The target was the mono-oxygenase ydhR from Alphaproteobacteria.

Target sequence: MIIALVQIPRSPKPPAEAAIKGGLASAPIYREVKGLISKHYLNGEAGGGGVYMFDTAENAQAWFNDEWPAWMESRFGTRPTLTIYDCHVVVDNVAGEVRVDGEPAELPA

Starting nanobody, numbered sequentially along the chain: QVQLVESGGGVVQPGRSLRLSCAASGFTLDNGVIGWYRQAPGKQRELVASIWLADGETYYADSVKGRFTISRDNSKNTMYLQMNSLKPEDTAVYYCAKFEITSEGRISVVWGQGTQVTVSS

A model of the two together, with the target as the first chain:
Amino acid sequence: MIIALVQIPRSPKPPAEAAIKGGLASAPIYREVKGLISKHYLNGEAGGGGVYMFDTAENAQAWFNDEWPAWMESRFGTRPTLTIYDCHVVVDNVAGEVRVDGEPAELPA
Amino acid sequence: QVQLVESGGGVVQPGRSLRLSCAASGFTLDNGVIGWYRQAPGKQRELVASIWLADGETYYADSVKGRFTISRDNSKNTMYLQMNSLKPEDTAVYYCAKFEITSEGRISVVWGQGTQVTVSS
């Protein structure tokens, strides 16, 4: 599992209504991205962005290709930052489990 | 067969106006992100103006805000850049671009060949 943190510097922070409208306008794109498990849209005082979970590094790299920075700039007027993390352990209290590399895991005694 | 062709560049005096056109062929300008970029000699290509077609939101670089206007005419499959109050620092090759998402779910871009704009007295 891969987490990608994308940060978009912007000010002022848009109101929630505008952030929701913007997110829903782009959501159809992300519904079709290969290997994207989830995207959380971010709206903060320090800027916007997204937290992306991908199934593999290959699929994350395919999305965050050489054209991606310019595409983001054309949408938001600035180039975002991108930080990639390996994500091996997930605590999911909604599903009631801990997962290691996508599989339910026993907690240590 | 997918192309963008810019036109409307030229040599003008400071304070004058030009209108650039970007004609699309092989696809339509009805979705995605379209924009104008420029590259001055010895400088990197920079974004000038863009429009996100899903919601119609526009962006303008600070250096052109209030002077330039991006627009489109769907009936002619053409994007425009109206450039008013031109300054010598606007001298550059201007390119149009369209970003799209391929059927593989990847970002792709089509660039035009560019049109020269020269602002000098």

All structures and outcomes described here were computed predictions, and none was confirmed by experiment.

The first step made the changes T28I, V33I, F99L and V109T. In the binder, T28 had no stable contact, while V33 lay against target S74 and R75, F99 against target A70, W71 and S74, and V109 against target E67. The binder ended up with weaker predicted binding, and the starting design was kept. I33 reached target W71, and binder T109 and Y37 hydrogen-bonded to target E67 and S74, respectively, but L99 held only W71. Losing the aromatic ring may have outweighed the gains.

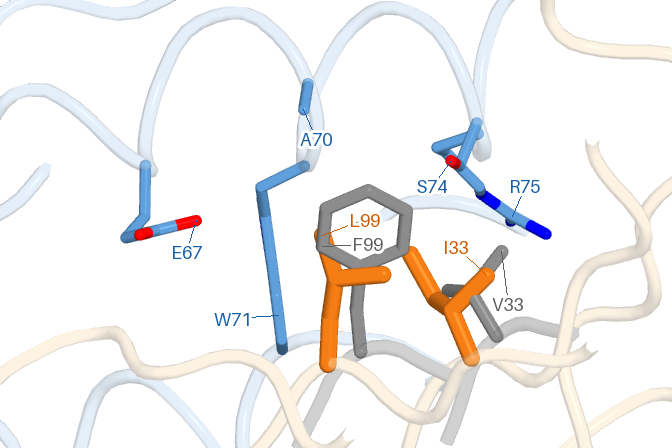
F99L and V33I, with old side chains in gray, new ones in orange, and target E67, A70, W71, S74 and R75 in blue. Throughout, dashed lines are the polar contacts of just the one model drawn; the text follows the consensus of the predictions, so the two can differ.

The second step paired V33F, beside target S74 and R75, with I101E, where the CDR3 isoleucine had touched target I29 and W63. Predicted binding deteriorated sharply. The variant could not be placed reliably, so its contacts were unknown. A charge against nonpolar side chains and crowding at position 33 were both plausible causes.

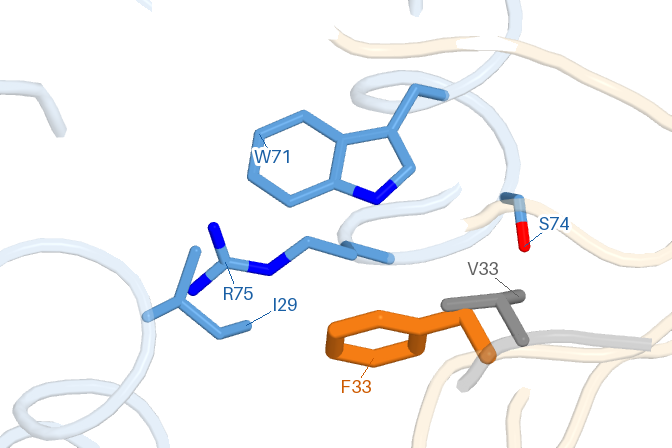
V33F near target I29, W71, S74 and R75.

The third step combined F99Y, G105Y, R106F and I107V in CDR3. F99 had covered target A70, W71 and S74, G105 had grazed target E32, V33 and W63, and R106 had rested on target A62. I107 had sat among target W63, E67, W68 and W71, its backbone hydrogen-bonded to N65. The prediction was a severe impairment. No dependable binding arrangement emerged, and no single change could be blamed.

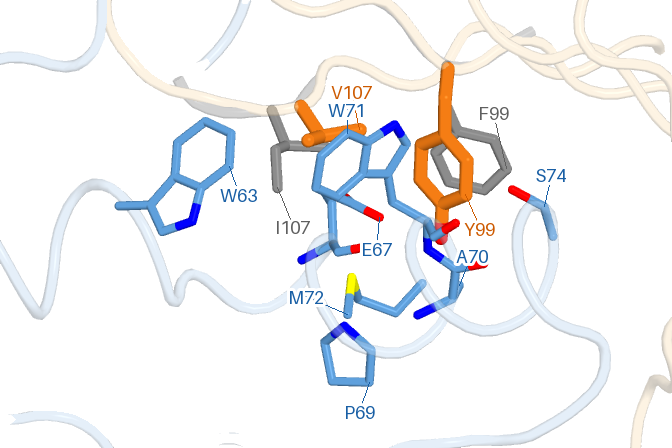
F99Y and I107V, overlaid on the earlier design's pose, near target W63, E67, A70, W71 and S74.

The fourth step introduced F99L and I107P, replacing residues that both touched target W71. The predicted verdict on binding was unfavorable. L99 lost target A70, while P107 kept target W63, W68 and the backbone bond to N65 but lost E67 and W71. Shrinking both side chains probably left this helical surface less well covered.

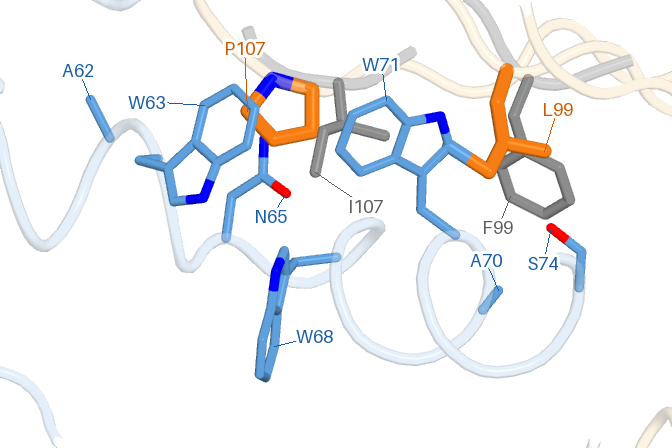
I107P and F99L near target W63, N65, W68, A70, W71 and S74.

The fifth step made S50L and W52Y in CDR2. S50 had touched target S74 and hydrogen-bonded to its backbone, and W52 had leaned on target S26, I29 and R75. The binder was predicted to bind far worse, and its position on the target became uncertain. Leucine is bulkier than serine and lacks its hydroxyl, which may explain the loss, although the tyrosine could also have contributed.

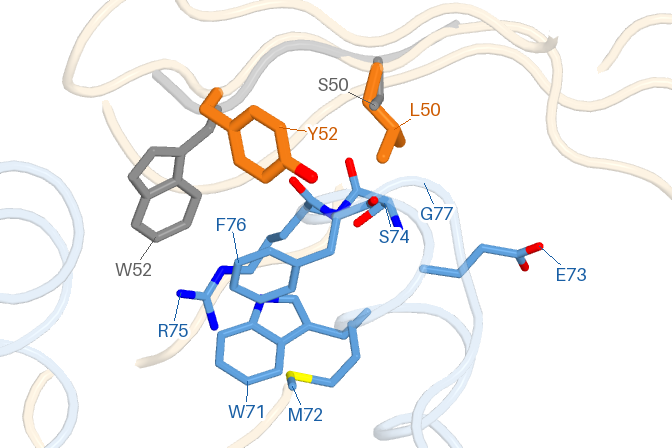
W52Y and S50L, overlaid on the earlier design's pose, near target E73, S74, R75 and F76.

The sixth step combined S50Y and F99L, both at residues that had met target S74. Computed binding again deteriorated greatly, leaving no trustworthy complex to inspect. Together with the previous step, this suggested little room for a large side chain at position 50, though neither replacement was tried alone.

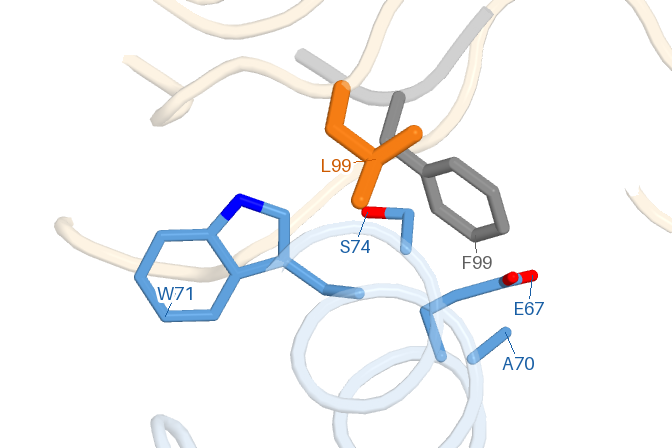
F99L near target E67, A70, W71 and S74.

The seventh step, F99L with I107L, replaced the ring over target A70, W71 and S74 and the isoleucine among the target's tryptophans. The expected effect was an impairment, so the starting design remained the best design so far. L99 lost target S74, L107 lost target E67, and binder V33 left target R75. Binder D55 and E57 gained salt bridges to R75, and G105 a backbone hydrogen bond with target K34, but these apparently did not compensate for the poorer packing.

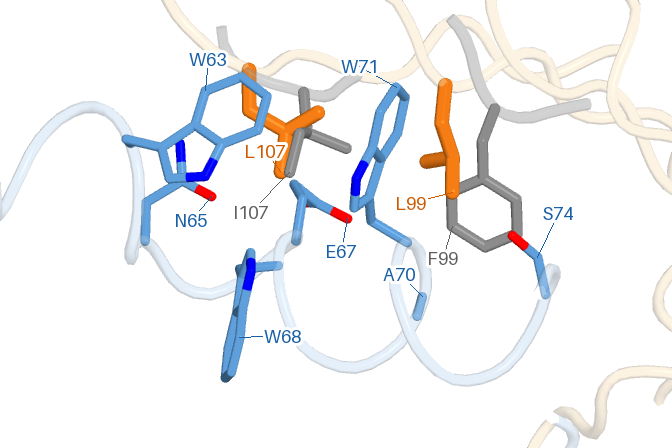
I107L and F99L near target W63, E67, W68, A70, W71 and S74.

The eighth step made W52F and V109S. W52 had contacted target S26, I29 and R75, and V109 had contacted target E67. The predicted verdict was favorable, and both changes were carried forward. F52 kept the tryptophan's partners, and S109 hydrogen-bonded to E67. Binder Y59 gained target F76, while L47 and S50 lost their packing against target E73 and S74, respectively. A smaller ring seemed sufficient at 52, and a hydroxyl plausibly suited the glutamate, although T109 had formed such a bond in the first step without a net gain.

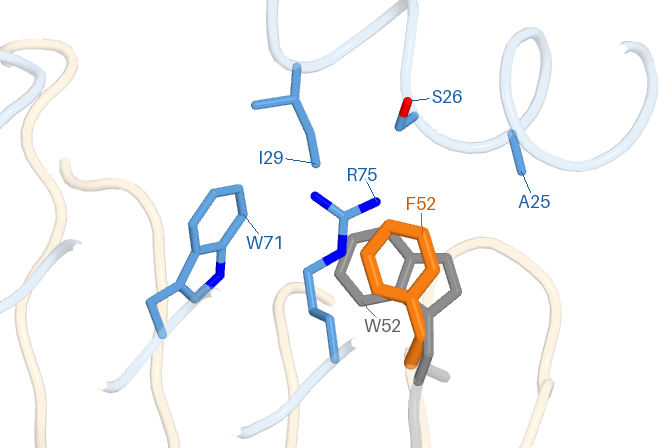
W52F near target A25, S26, I29, W71 and R75.

The ninth step applied F99R and R106L to this new design, altering the ring over target A70, W71 and S74 and the arginine on target A62. The binder ended up with much weaker predicted binding. R99 retained only W71, and L106 had no lasting contact. A flexible, charged side chain was probably a poor substitute for the ring, and losing A62 may have added to the cost.

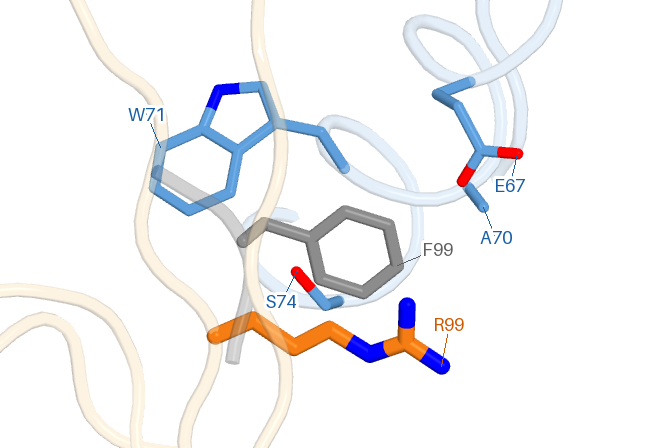
F99R near target E67, A70, W71 and S74.

The tenth step paired E100G with I107P. E100 had made no stable contact, whereas I107 had touched target W63, E67, W68 and W71 and bonded through its backbone to N65. Predicted binding improved, and this became the best design so far. The G100 backbone hydrogen-bonded to W71, and P107 kept all the isoleucine's contacts while also packing against N65. Binder L47 regained target E73, and F52 reached target A25. Proline had fitted less fully in the fourth step, so its fit probably depended on having F99 or the flexible G100 nearby.

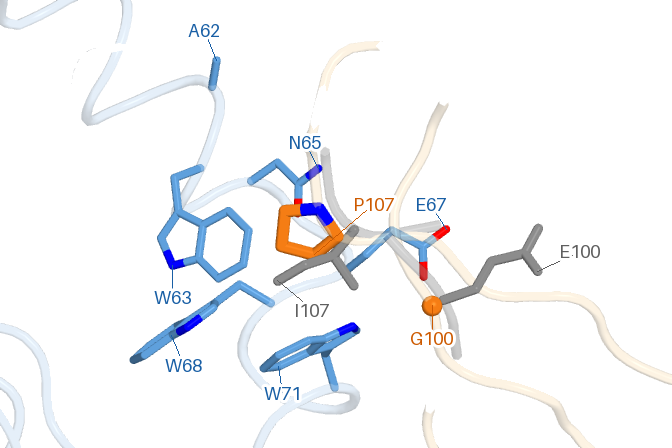
I107P and E100G near target W63, N65, E67, W68 and W71.

The eleventh step made T28I, L29D, G32S and V33I in CDR1. Of these binder residues, only V33 had consistently touched the target, at S74 and R75. The computed effect was an improvement, and all four changes were kept. I33 touched only S74, the other three still had no stable contact, and binder N31 newly met target I29. The contacts did not clearly explain the gain, which may have reflected a shift in the loop.

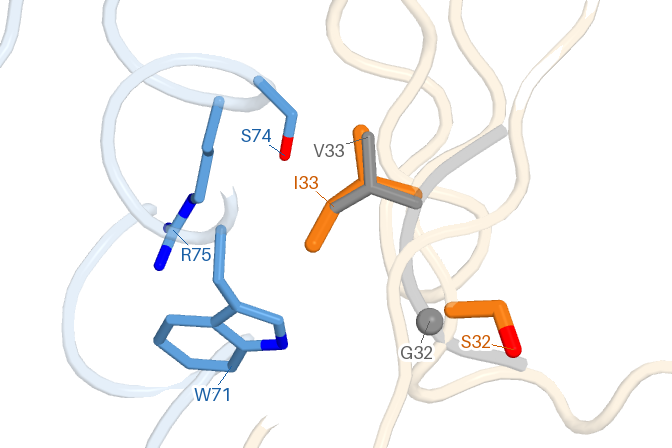
V33I and G32S near target W71, S74 and R75.

The twelfth step combined F99N, over target A70, W71 and S74, with G105F, where the glycine had only brushed target W63. The predicted verdict was strongly unfavorable. N99 lost A70 and binder L47 lost target E73, although F105 reached target E32 and I33 reached W71. A small polar amide probably covered this patch poorly, but the added bulk at 105 could not be excluded as a cause.

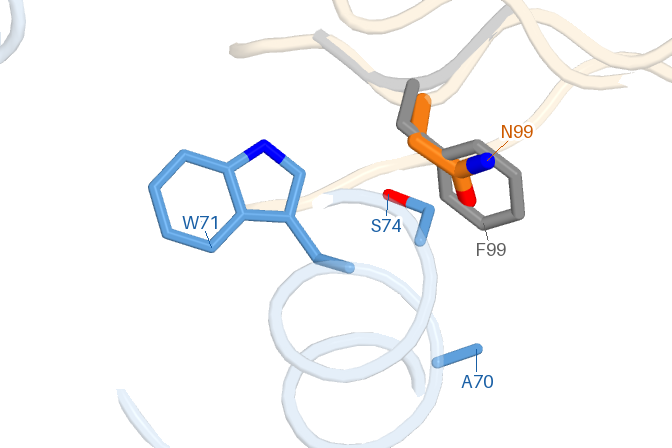
F99N near target A70, W71 and S74.

The thirteenth step introduced F52G and G100A. F52 had spanned target A25, S26, I29 and R75, and the G100 backbone had bonded to target W71. The binder was expected to bind far worse. G52 made no stable contact, and A100 merely grazed W71. Binder N31 and I101 also lost target I29, and D55 lost target A25, although Y59 gained a hydrogen bond to the backbone of target G77. Removing the ring likely loosened the whole patch around it.

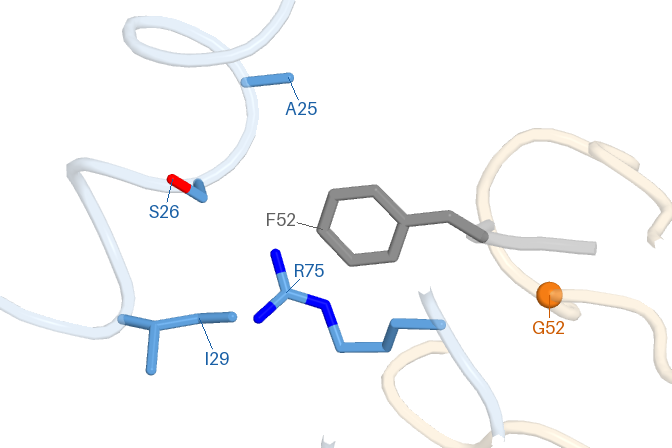
F52G near target A25, S26, I29 and R75.

The fourteenth step, F52M with F99L, replaced the ring on target A25, S26, I29 and R75 and the ring on target A70, W71 and S74. Modelled binding deteriorated steeply. M52 held only S26 and R75, whereas L99 retained all its predecessor's partners. The lost nonpolar contacts pointed toward position 52, but leucine may also have packed less closely against the same residues.

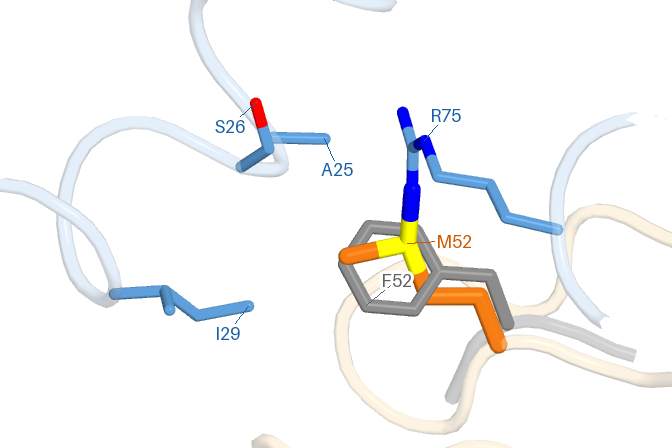
F52M near target A25, S26, I29 and R75.

The fifteenth step made R106W and P107H. R106 had rested on target A62, and P107 among target W63, N65, E67, W68 and W71. A large impairment was predicted. W106 only skimmed A62 and N65. H107 kept most of the proline's contacts and hydrogen-bonded to the W63 backbone, but binder G100 lost its bond to W71 and I101 no longer packed against that tryptophan. The larger side chains may have displaced CDR3.

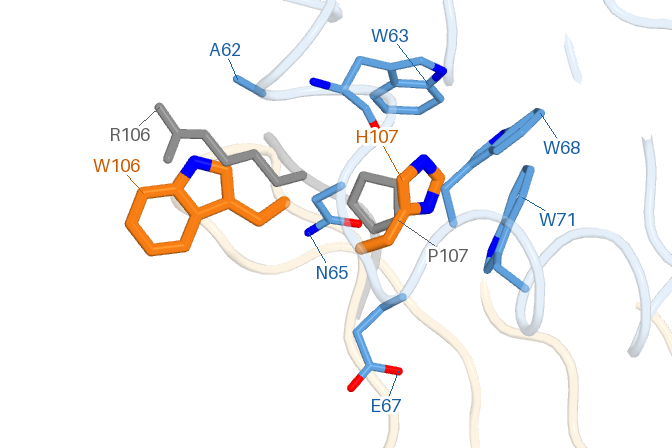
P107H and R106W near target A62, W63, N65, W68 and W71.

The sixteenth step combined G100A and P107I, altering the glycine bonded to target W71 and the proline among the target's tryptophans. The predicted verdict was unfavorable. A100 had no stable contact, and I107 kept the backbone bond to target N65 but no longer packed against it. Binder L47 and R106 lost target E73 and A62, respectively, while I33 gained W71. Both variants carrying A100 lacked the bond to W71, suggesting that it needed glycine's backbone freedom.

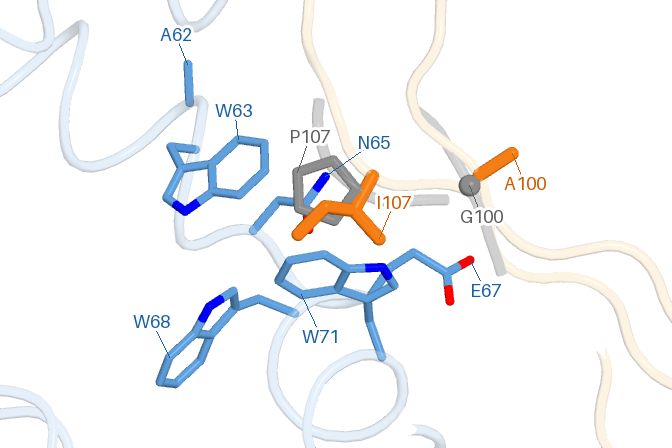
P107I and G100A near target W63, N65, E67, W68 and W71.

The best design overall came from the eleventh step and carried T28I, L29D, G32S, V33I, W52F, E100G, I107P and V109S. Its interface was modelled with confidence, and it was predicted to bind far better than the starting nanobody.

Final sequence: QVQLVESGGGVVQPGRSLRLSCAASGFIDDNSIIGWYRQAPGKQRELVASIFLADGETYYADSVKGRFTISRDNSKNTMYLQMNSLKPEDTAVYYCAKFGITSEGRPSSVWGQGTQVTVSS

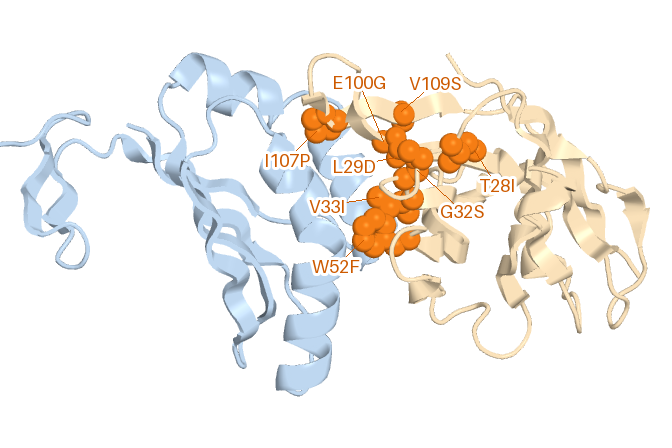
The whole final complex, with the target in pale blue, the binder in pale orange, and side chains that differ from the start as orange spheres.

The predictions favored a binder that covered the target's helices with phenylalanine at 52, against target A25, S26, I29 and R75, and at 99, against target A70, W71 and S74. Around target W63, W68 and W71, they favored nonpolar I101 and a compact P107 paired with G100, with backbone hydrogen bonds to target N65 and W71. Small hydroxyl side chains suited binder positions 50 and 109, bonding to the backbone of target S74 and to target E67, while R106 supplied the contact with target A62. The CDR1 changes were favored as a group.

The predictions disfavored every variant that replaced F99, removed the ring at 52, put a charge at 101, or placed a bulky residue at 50 or an aromatic one at 33 or 105 to 107. Because changes always came in combination, these preferences remained inferences. Added hydrogen bonds or salt bridges did not rescue predicted binding when either central aromatic ring was lost.